Target, a bacterial DUF2947 domain-containing protein: MSHTYIPLDTYRRKWIFNHKDLPVSDEDKTCILPLTDKSAMLVWNQWISNKSSRAEQFTKGDWAAKADAWTQTDHWQSAWDSEDNSLPEMLAEFIQWPEDTPVFFCYEKYQVIETRWDVFVRNWKCFLFFDDGPILISPKQKQAVMFEQNGQYKLGVRG

Starting binder: MKFRIEILEAFLEALREVEKELEKFESDPDPSEDARFRLIELVEDVLKAARRFLNRTDPGSDDGRYIREKAKEIIRRLESILEILRSQ

Here is the predicted structure of the unmutated complex.
């Protein structure tokens, strides 16, 4: 039997969810599910890239490398820096997923967290302590978000 | 700003976790290479996040300069730990 998840308390990046001024409820933590290396690779290969291991490596043939995959751009860093914990408004308007929609937050090929859309919405600032190209997608929805280290994000449709 | 100063505390908490894990590692009389390698990965990961936070903090304001000074202190402590671990 293959293991899909590792316990959050053993995850290398667990500390991003343990800060008192960005509190994550115990209930939400039960829904933050880091994947095993093998499962992360399978998700990445299926939904993000079968050629590249990180966003800066995206190349010809990767859907995320196509300019027309991404239709809107706005700033995430200014919202992250503010005392308001809401998602950036354009992002919240673009993605109207049901609250229990499964999402993959993909830092890179071997670093993927599965959660629910509503858990990401409540806790998005925690996920963005690492900002070098993570991509949010859902296996049940067409939209995608890519966060960039220049403080911007882009919105589009996965290929 | 007040929120950005509070985020420094998240990095201090991460540093404390690193220091706690280092104490566990150093108290083991025969630590495995896997234990050392995992601890190196933890330290490198926290360093990555701290360096990104430093880089995106504006040095042109009093609050930004304070935040950068404290972030640099955290980074130096993490770099020192990493040097110890890599010298094994």

All structures and binding effects described here are computed predictions, and none has been measured.

## Design 1: Arg52Gln

Arg52, in the binder's second helix, forms salt bridges with target Asp131 and Asp132 and rests against target Gln149. With glutamine in its place, the modelled interaction gets stronger, and this design becomes the incumbent, the best so far and the base for further swaps.

Gln52 lies against both aspartates, hydrogen bonding to the backbone of Asp131 and to Asp132. A shorter polar side chain may simply fit this loop well enough to outweigh the loss of exposed salt bridges.

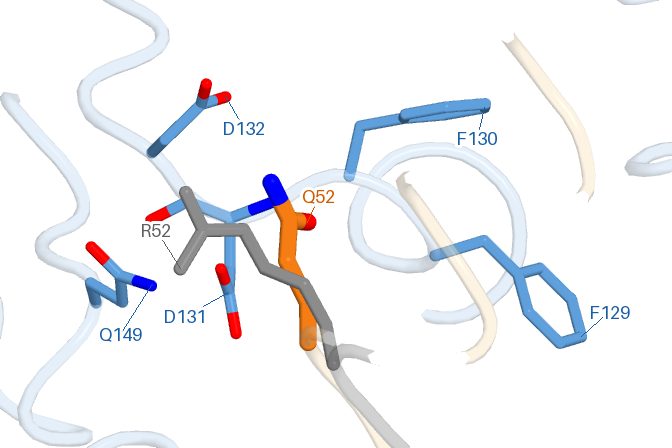
Arg52Gln beside target Asp131, Asp132 and Gln149, with the old side chain gray, the new one orange and target residues blue. Only one of the repeated predictions is pictured each time, with dashes for its possible hydrogen bonds; a bond that most other predictions lack is treated as absent in the text.

## Design 2: Arg4Glu/Glu9Phe

In the first helix, Arg4 pairs with target Asp81, while Glu9 only grazes target His19. The two swaps together are computed to be strongly unfavorable, so the incumbent stays.

Glu4 loses the salt bridge and just brushes target Gln77, and Phe9 finds no more contact than glutamate did. Binder Phe3 also leaves target Leu22 and Lys125. Placing an acid near Asp81 is a plausible cause, though neither swap is tested alone.

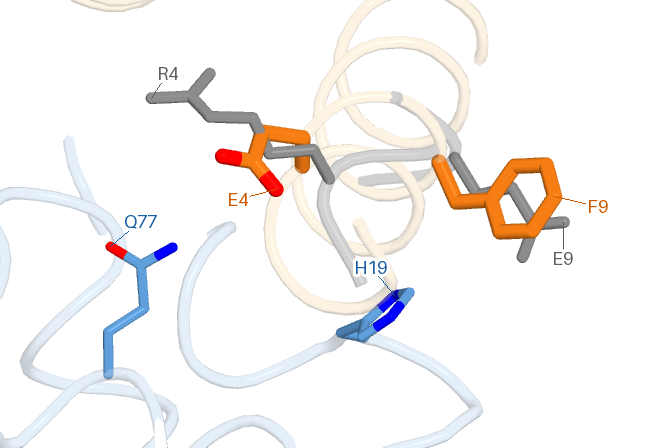
Arg4Glu/Glu9Phe near target His19 and Gln77, with the old binder laid onto the new pose.

## Design 3: Glu13Thr/Asp45Gln/Phe53Ala

Glu13 hydrogen bonds to target His19. In the second helix, Asp45 bridges target Arg12 and Arg13 and touches target Phe130, while Phe53 skims target Trp80. The modelled interaction gets much weaker, and the swaps are dropped.

The binder can no longer be placed with confidence, leaving no new contacts to interpret. Removing the negative charge beside two arginines is a likely cost, but the other swaps may contribute.

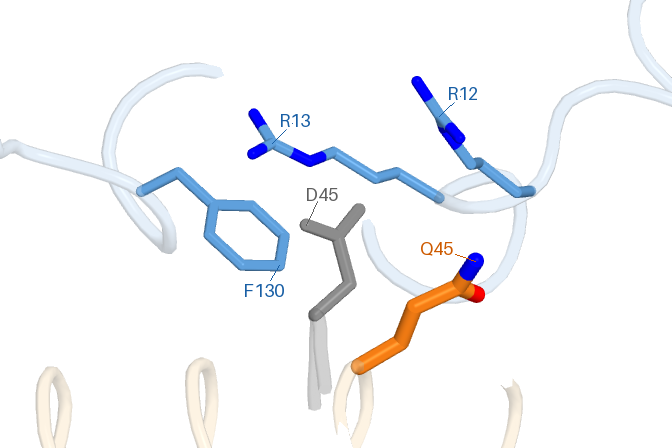
Asp45Gln with target Arg12, Arg13 and Phe130.

## Design 4: Ala10Tyr/Arg56Gln

Ala10, in the first helix, sits against target His19 and Phe129. Arg56, in the second, lies along target Trp76 and Gln77, hydrogen bonds to the latter's backbone and pairs with target Asp131. This combination is computed to be highly unfavorable and is set aside.

Again, no reliable pose emerges. Tyrosine may be too large for the space alanine fills, and glutamine has neither the reach nor the charge of arginine.

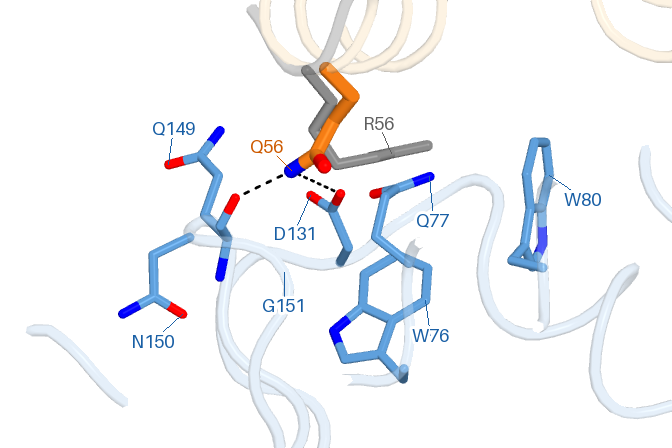
Arg56Gln among target residues including Trp76, Gln77 and Asp131.

## Design 5: Ala10Asn/Glu41Trp

Ala10 contacts target His19 and Phe129, and Glu41, in the second helix, makes a salt bridge with target Arg12. Replacing both leaves the modelled interaction far weaker than the incumbent's, which keeps its place.

Asn10 hydrogen bonds to His19 but loses Phe129, and Trp41 hardly reaches Arg12. Binder Ala14 also comes away from target Trp15. The new hydrogen bond apparently cannot repay the lost nonpolar contact and ion pair.

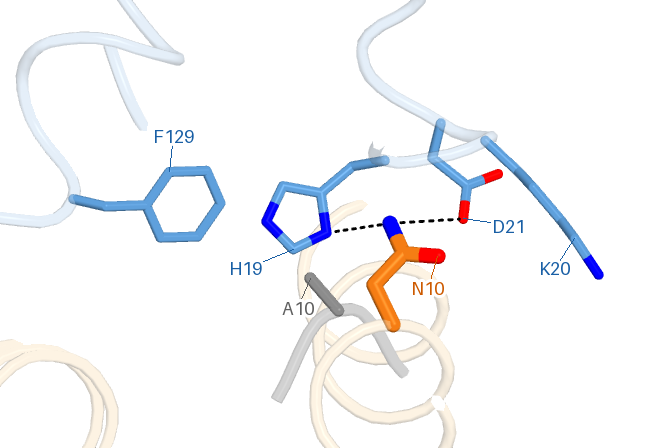
Ala10Asn near target His19 and Phe129.

## Design 6: Asp45Pro/Lys48Met

Asp45 pairs with target Arg12 and Arg13. One turn along, Lys48 pairs with target Glu108 and Asp132 and leans on target Phe130, though it also lies near the like-charged Arg13. The computed effect is very unfavorable, and the incumbent is unchanged.

The model cannot settle on a bound arrangement. Both swaps remove charges that complement the target, and proline, which lacks a backbone amide hydrogen, may also distort the helix.

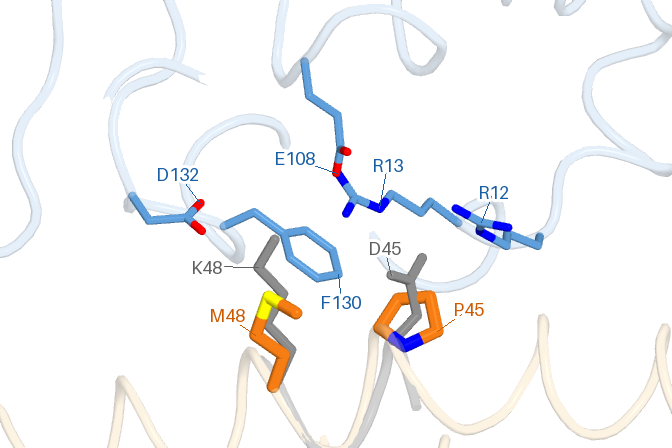
Asp45Pro/Lys48Met laid onto the earlier design's pose, near target Arg12, Arg13, Glu108, Phe130 and Asp132.

## Design 7: Glu6Ala

Glu6, in the first helix, lies against the like-charged target Asp21 and makes a backbone hydrogen bond with target His19. With alanine here, the modelled interaction is essentially unchanged, and the swap is not kept.

Ala6 retains both the hydrogen bond and the contact with Asp21. This suggests that the glutamate side chain adds little and that its repulsion costs little.

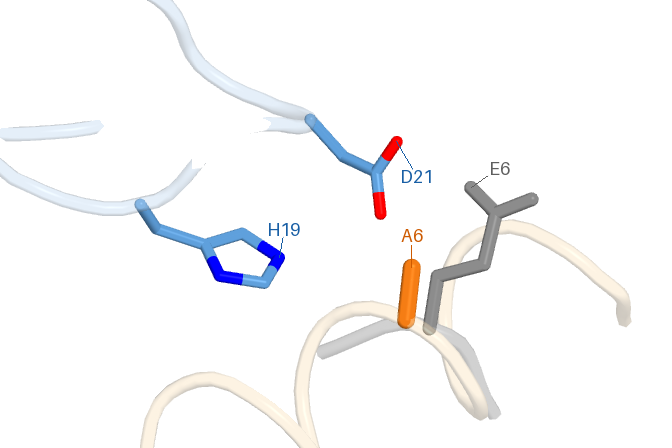
Glu6Ala beside target His19 and Asp21.

## Design 8: Glu6Lys/Leu42Tyr/Ala49Ile

Glu6 adjoins target His19 and Asp21. In the second helix, Leu42 lightly touches target Arg12 and Trp15, and Ala49 nestles against target Trp15 and Phe130. The modelled interaction weakens sharply, so none of these swaps carries forward.

The new residues do find partners on the target: Lys6 pairs with Asp21, Tyr42 reaches Lys14, and Ile49 adds Arg13. However, the binder shifts, and its Phe3 loses target Leu22, Asp81 and Lys125. Extra bulk at positions 42 and 49 probably pushes the helices out of place, so added local contact need not mean a better fit.

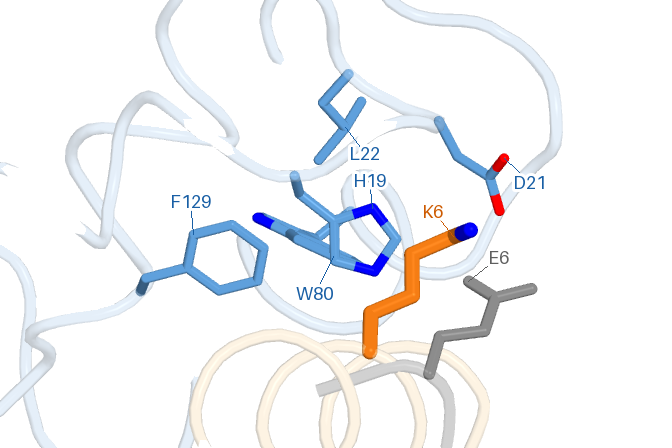
Glu6Lys near target His19, Asp21, Trp80 and Phe129, with the old binder laid onto the new pose.

## Design 9: Glu6Lys/Gln52His

Glu6 still faces target Asp21, and Gln52 hydrogen bonds to target Asp131 and Asp132. This pair of swaps is computed to be favorable, giving a new incumbent.

Lys6 keeps the backbone hydrogen bond with target His19 and forms a salt bridge with target Glu83. His52 touches both aspartates and hydrogen bonds to Asp131 and target Gln149. Better charge matching and a well-seated ring could each help. Lysine is evidently tolerated at position 6, which points to the bulkier swaps as the trouble in design 8.

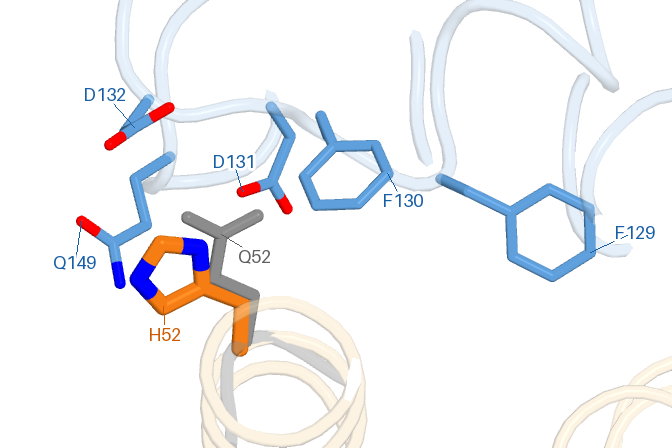
Gln52His with target Asp131, Asp132 and Gln149.

## Design 10: Phe3Asn/Glu9Tyr/Asn55Thr

Phe3, near the start of the first helix, fits among target Leu22, Trp80, Asp81, Ser82 and Lys125. In this incumbent, Glu9 pairs with target Lys20 while lying near target Asp21, and Asn55, in the second helix, grazes target Gln149. The modelled interaction gets weaker, and the design is passed over.

Asn3 hydrogen bonds to the backbone of Trp80 and Asp81 but gives up Leu22 and Lys125. Tyr9 only brushes target His19, and Thr55 has no lasting contact. The polar bonds seem not to make up for the lost ring and salt bridge.

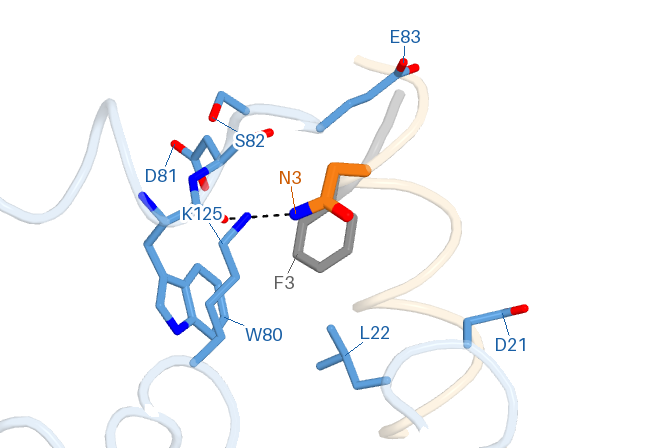
Phe3Asn among target Leu22, Trp80, Asp81 and Lys125.

## Design 11: Phe3Ala/Glu13Ala

Phe3 occupies the patch around target Leu22 and Trp80, and Glu13 hydrogen bonds to target His19. Trimming both to alanine is computed to be strongly unfavorable, and the incumbent holds.

Ala3 reaches only target Asp81 and Ser82, while Ala13 makes no consistent contact. Binder Lys6 also loses its bond to His19. The first helix probably suffers from being loosened at two separate points.

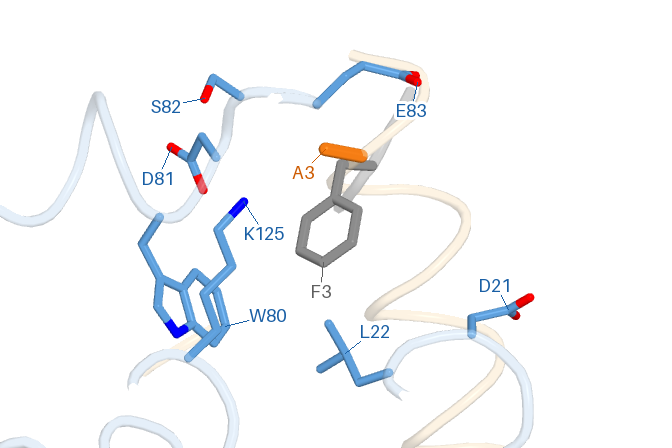
Phe3Ala near target Leu22, Trp80, Asp81 and Ser82.

## Design 12: Phe3Val/Val46Ile/Arg56His

Phe3 again starts against target Leu22 and Trp80. In the second helix, Val46 touches target Trp15, and Arg56 spans target Trp76, Gln77 and Asp131. Together these swaps make the modelled interaction much weaker, and they are discarded.

Ile46 keeps Trp15, but Val3 retains only target Asp81, and His56 trades all of arginine's partners for target Gln149. The shorter side chains at positions 3 and 56 likely fail to reach across the interface.

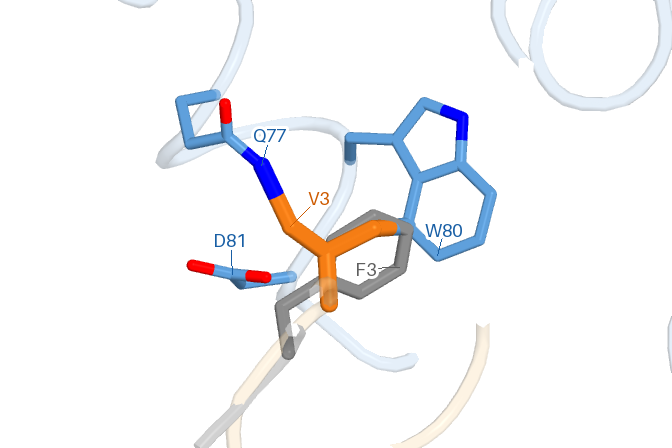
Phe3Val near target Gln77, Trp80 and Asp81, with the old binder laid onto the new pose.

## Design 13: Ala10Leu/Ala14Gly/His52Asn

Ala10 meets target His19 and Phe129, Ala14 rests on target Trp15 a turn later, and His52 lies against target Asp131, Asp132 and Gln149. The result is computed to be very unfavorable, leaving the incumbent in place.

Leu10 adds contact with target Trp15 and Ile16, but Gly14 nearly loses Trp15, and binder Glu13 no longer bonds to His19. Asn52 still hydrogen bonds to Asp131 and Gln149, without the ring's close fit. Crowding by leucine and glycine's poor helix propensity are both possible causes.

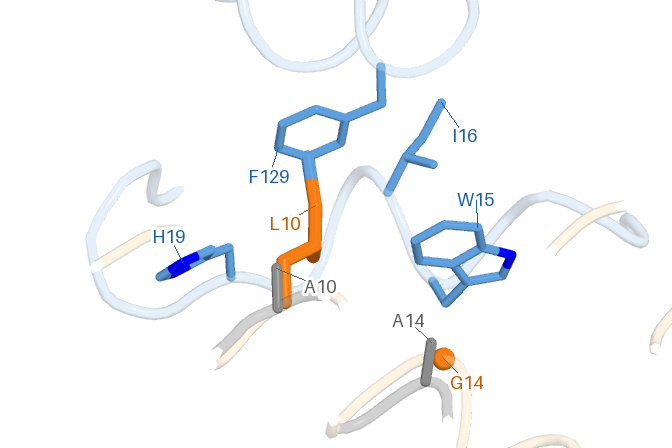
Ala10Leu/Ala14Gly beside target Trp15, Ile16, His19 and Phe129.

## Design 14: Phe3Met/Ile7Ala/Glu13Asp

Phe3 and Ile7, a turn apart, share target Leu22 and Trp80, and Ile7 also touches target Phe129. Glu13 hydrogen bonds to target His19. The modelled interaction gets stronger, and this design takes over as the incumbent.

Met3 keeps target Leu22, Trp80, Asp81 and Lys125 and adds a backbone hydrogen bond with target Glu83. Ala7 still touches Trp80 and Phe129, and Asp13 preserves the bond to His19. Binder Lys6 loses its own His19 bond but now meets Leu22. Unlike asparagine, alanine or valine, methionine is long enough to cover this patch, and a smaller neighbor may help it settle. No single swap can be given the credit.

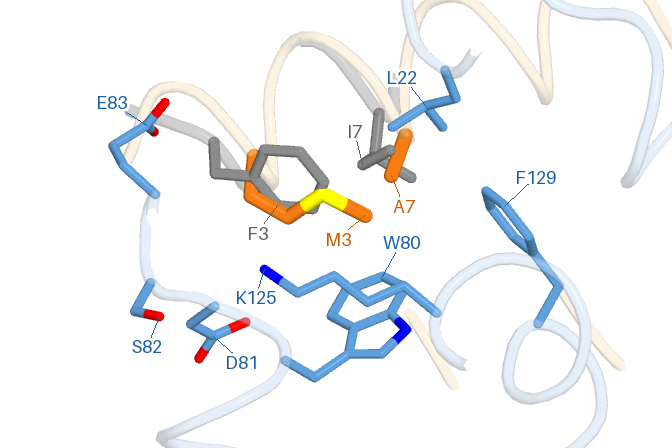
Phe3Met/Ile7Ala among target Leu22, Trp80, Asp81, Glu83, Lys125 and Phe129.

## Design 15: Glu41Leu/His52Arg

Glu41 pairs with target Arg12, and His52 hydrogen bonds to target Asp131 and Gln149. The swaps are computed to be roughly neutral and are not adopted.

Leu41 touches Arg12 without a salt bridge, while Arg52 pairs with target Asp132 and bonds to Gln149. The contacts do not explain why arginine's return costs nothing overall when replacing it helped in design 1. The two swaps may offset each other, or the preference may depend on the surrounding sequence.

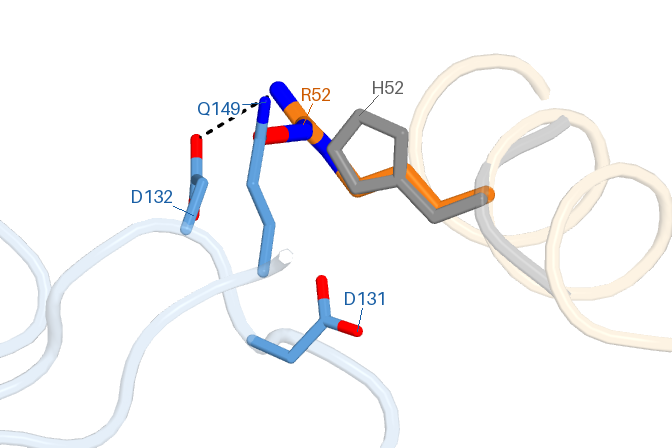
His52Arg with target Asp131, Asp132 and Gln149.

## The final design

Design 14 is the best overall: MKMRIKALEAFLDALREVEKELEKFESDPDPSEDARFRLIELVEDVLKAARHFLNRTDPGSDDGRYIREKAKEIIRRLESILEILRSQ

It differs from the start by Phe3Met/Glu6Lys/Ile7Ala/Glu13Asp/Arg52His. Its modelled interaction is much stronger than the starting binder's, and its interface is predicted with confidence.

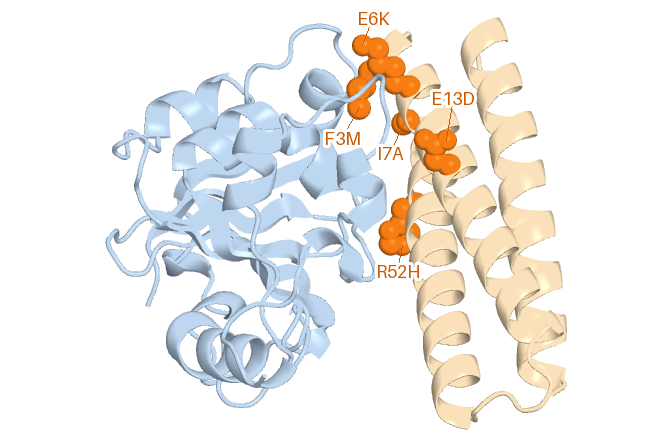
The final complex, with the target pale blue, the binder pale orange and side chains that differ from the start as orange spheres.

## What the target wants

The predictions favor nonpolar contact surrounded by matched charges, although most swaps came in groups, so individual preferences are inferences. Binder position 3 appears to need a long hydrophobic side chain, methionine or phenylalanine, against target Leu22 and Trp80. Alanines at 7, 10, 14 and 49, together with Phe11 and Val46, sit closely on the aromatic surface formed by target Trp15, Trp80, Phe129 and Phe130.

Around this core, the predictions favor binder Arg4 facing target Asp81, Asp45 facing target Arg12 and Arg13, Lys48 facing target Asp132, and Arg56 reaching target Trp76, Gln77 and Asp131. Position 13 suits an acid that can hydrogen bond to target His19. Position 52 suits a hydrogen bonding side chain, with histidine in the best design, while positions 6 and 41 seem more forgiving.

The computed results argue against short side chains at position 3, added bulk at 10 and 49, proline or glycine within the helices, and removing or reversing the charges at 4, 45, 48 and 56.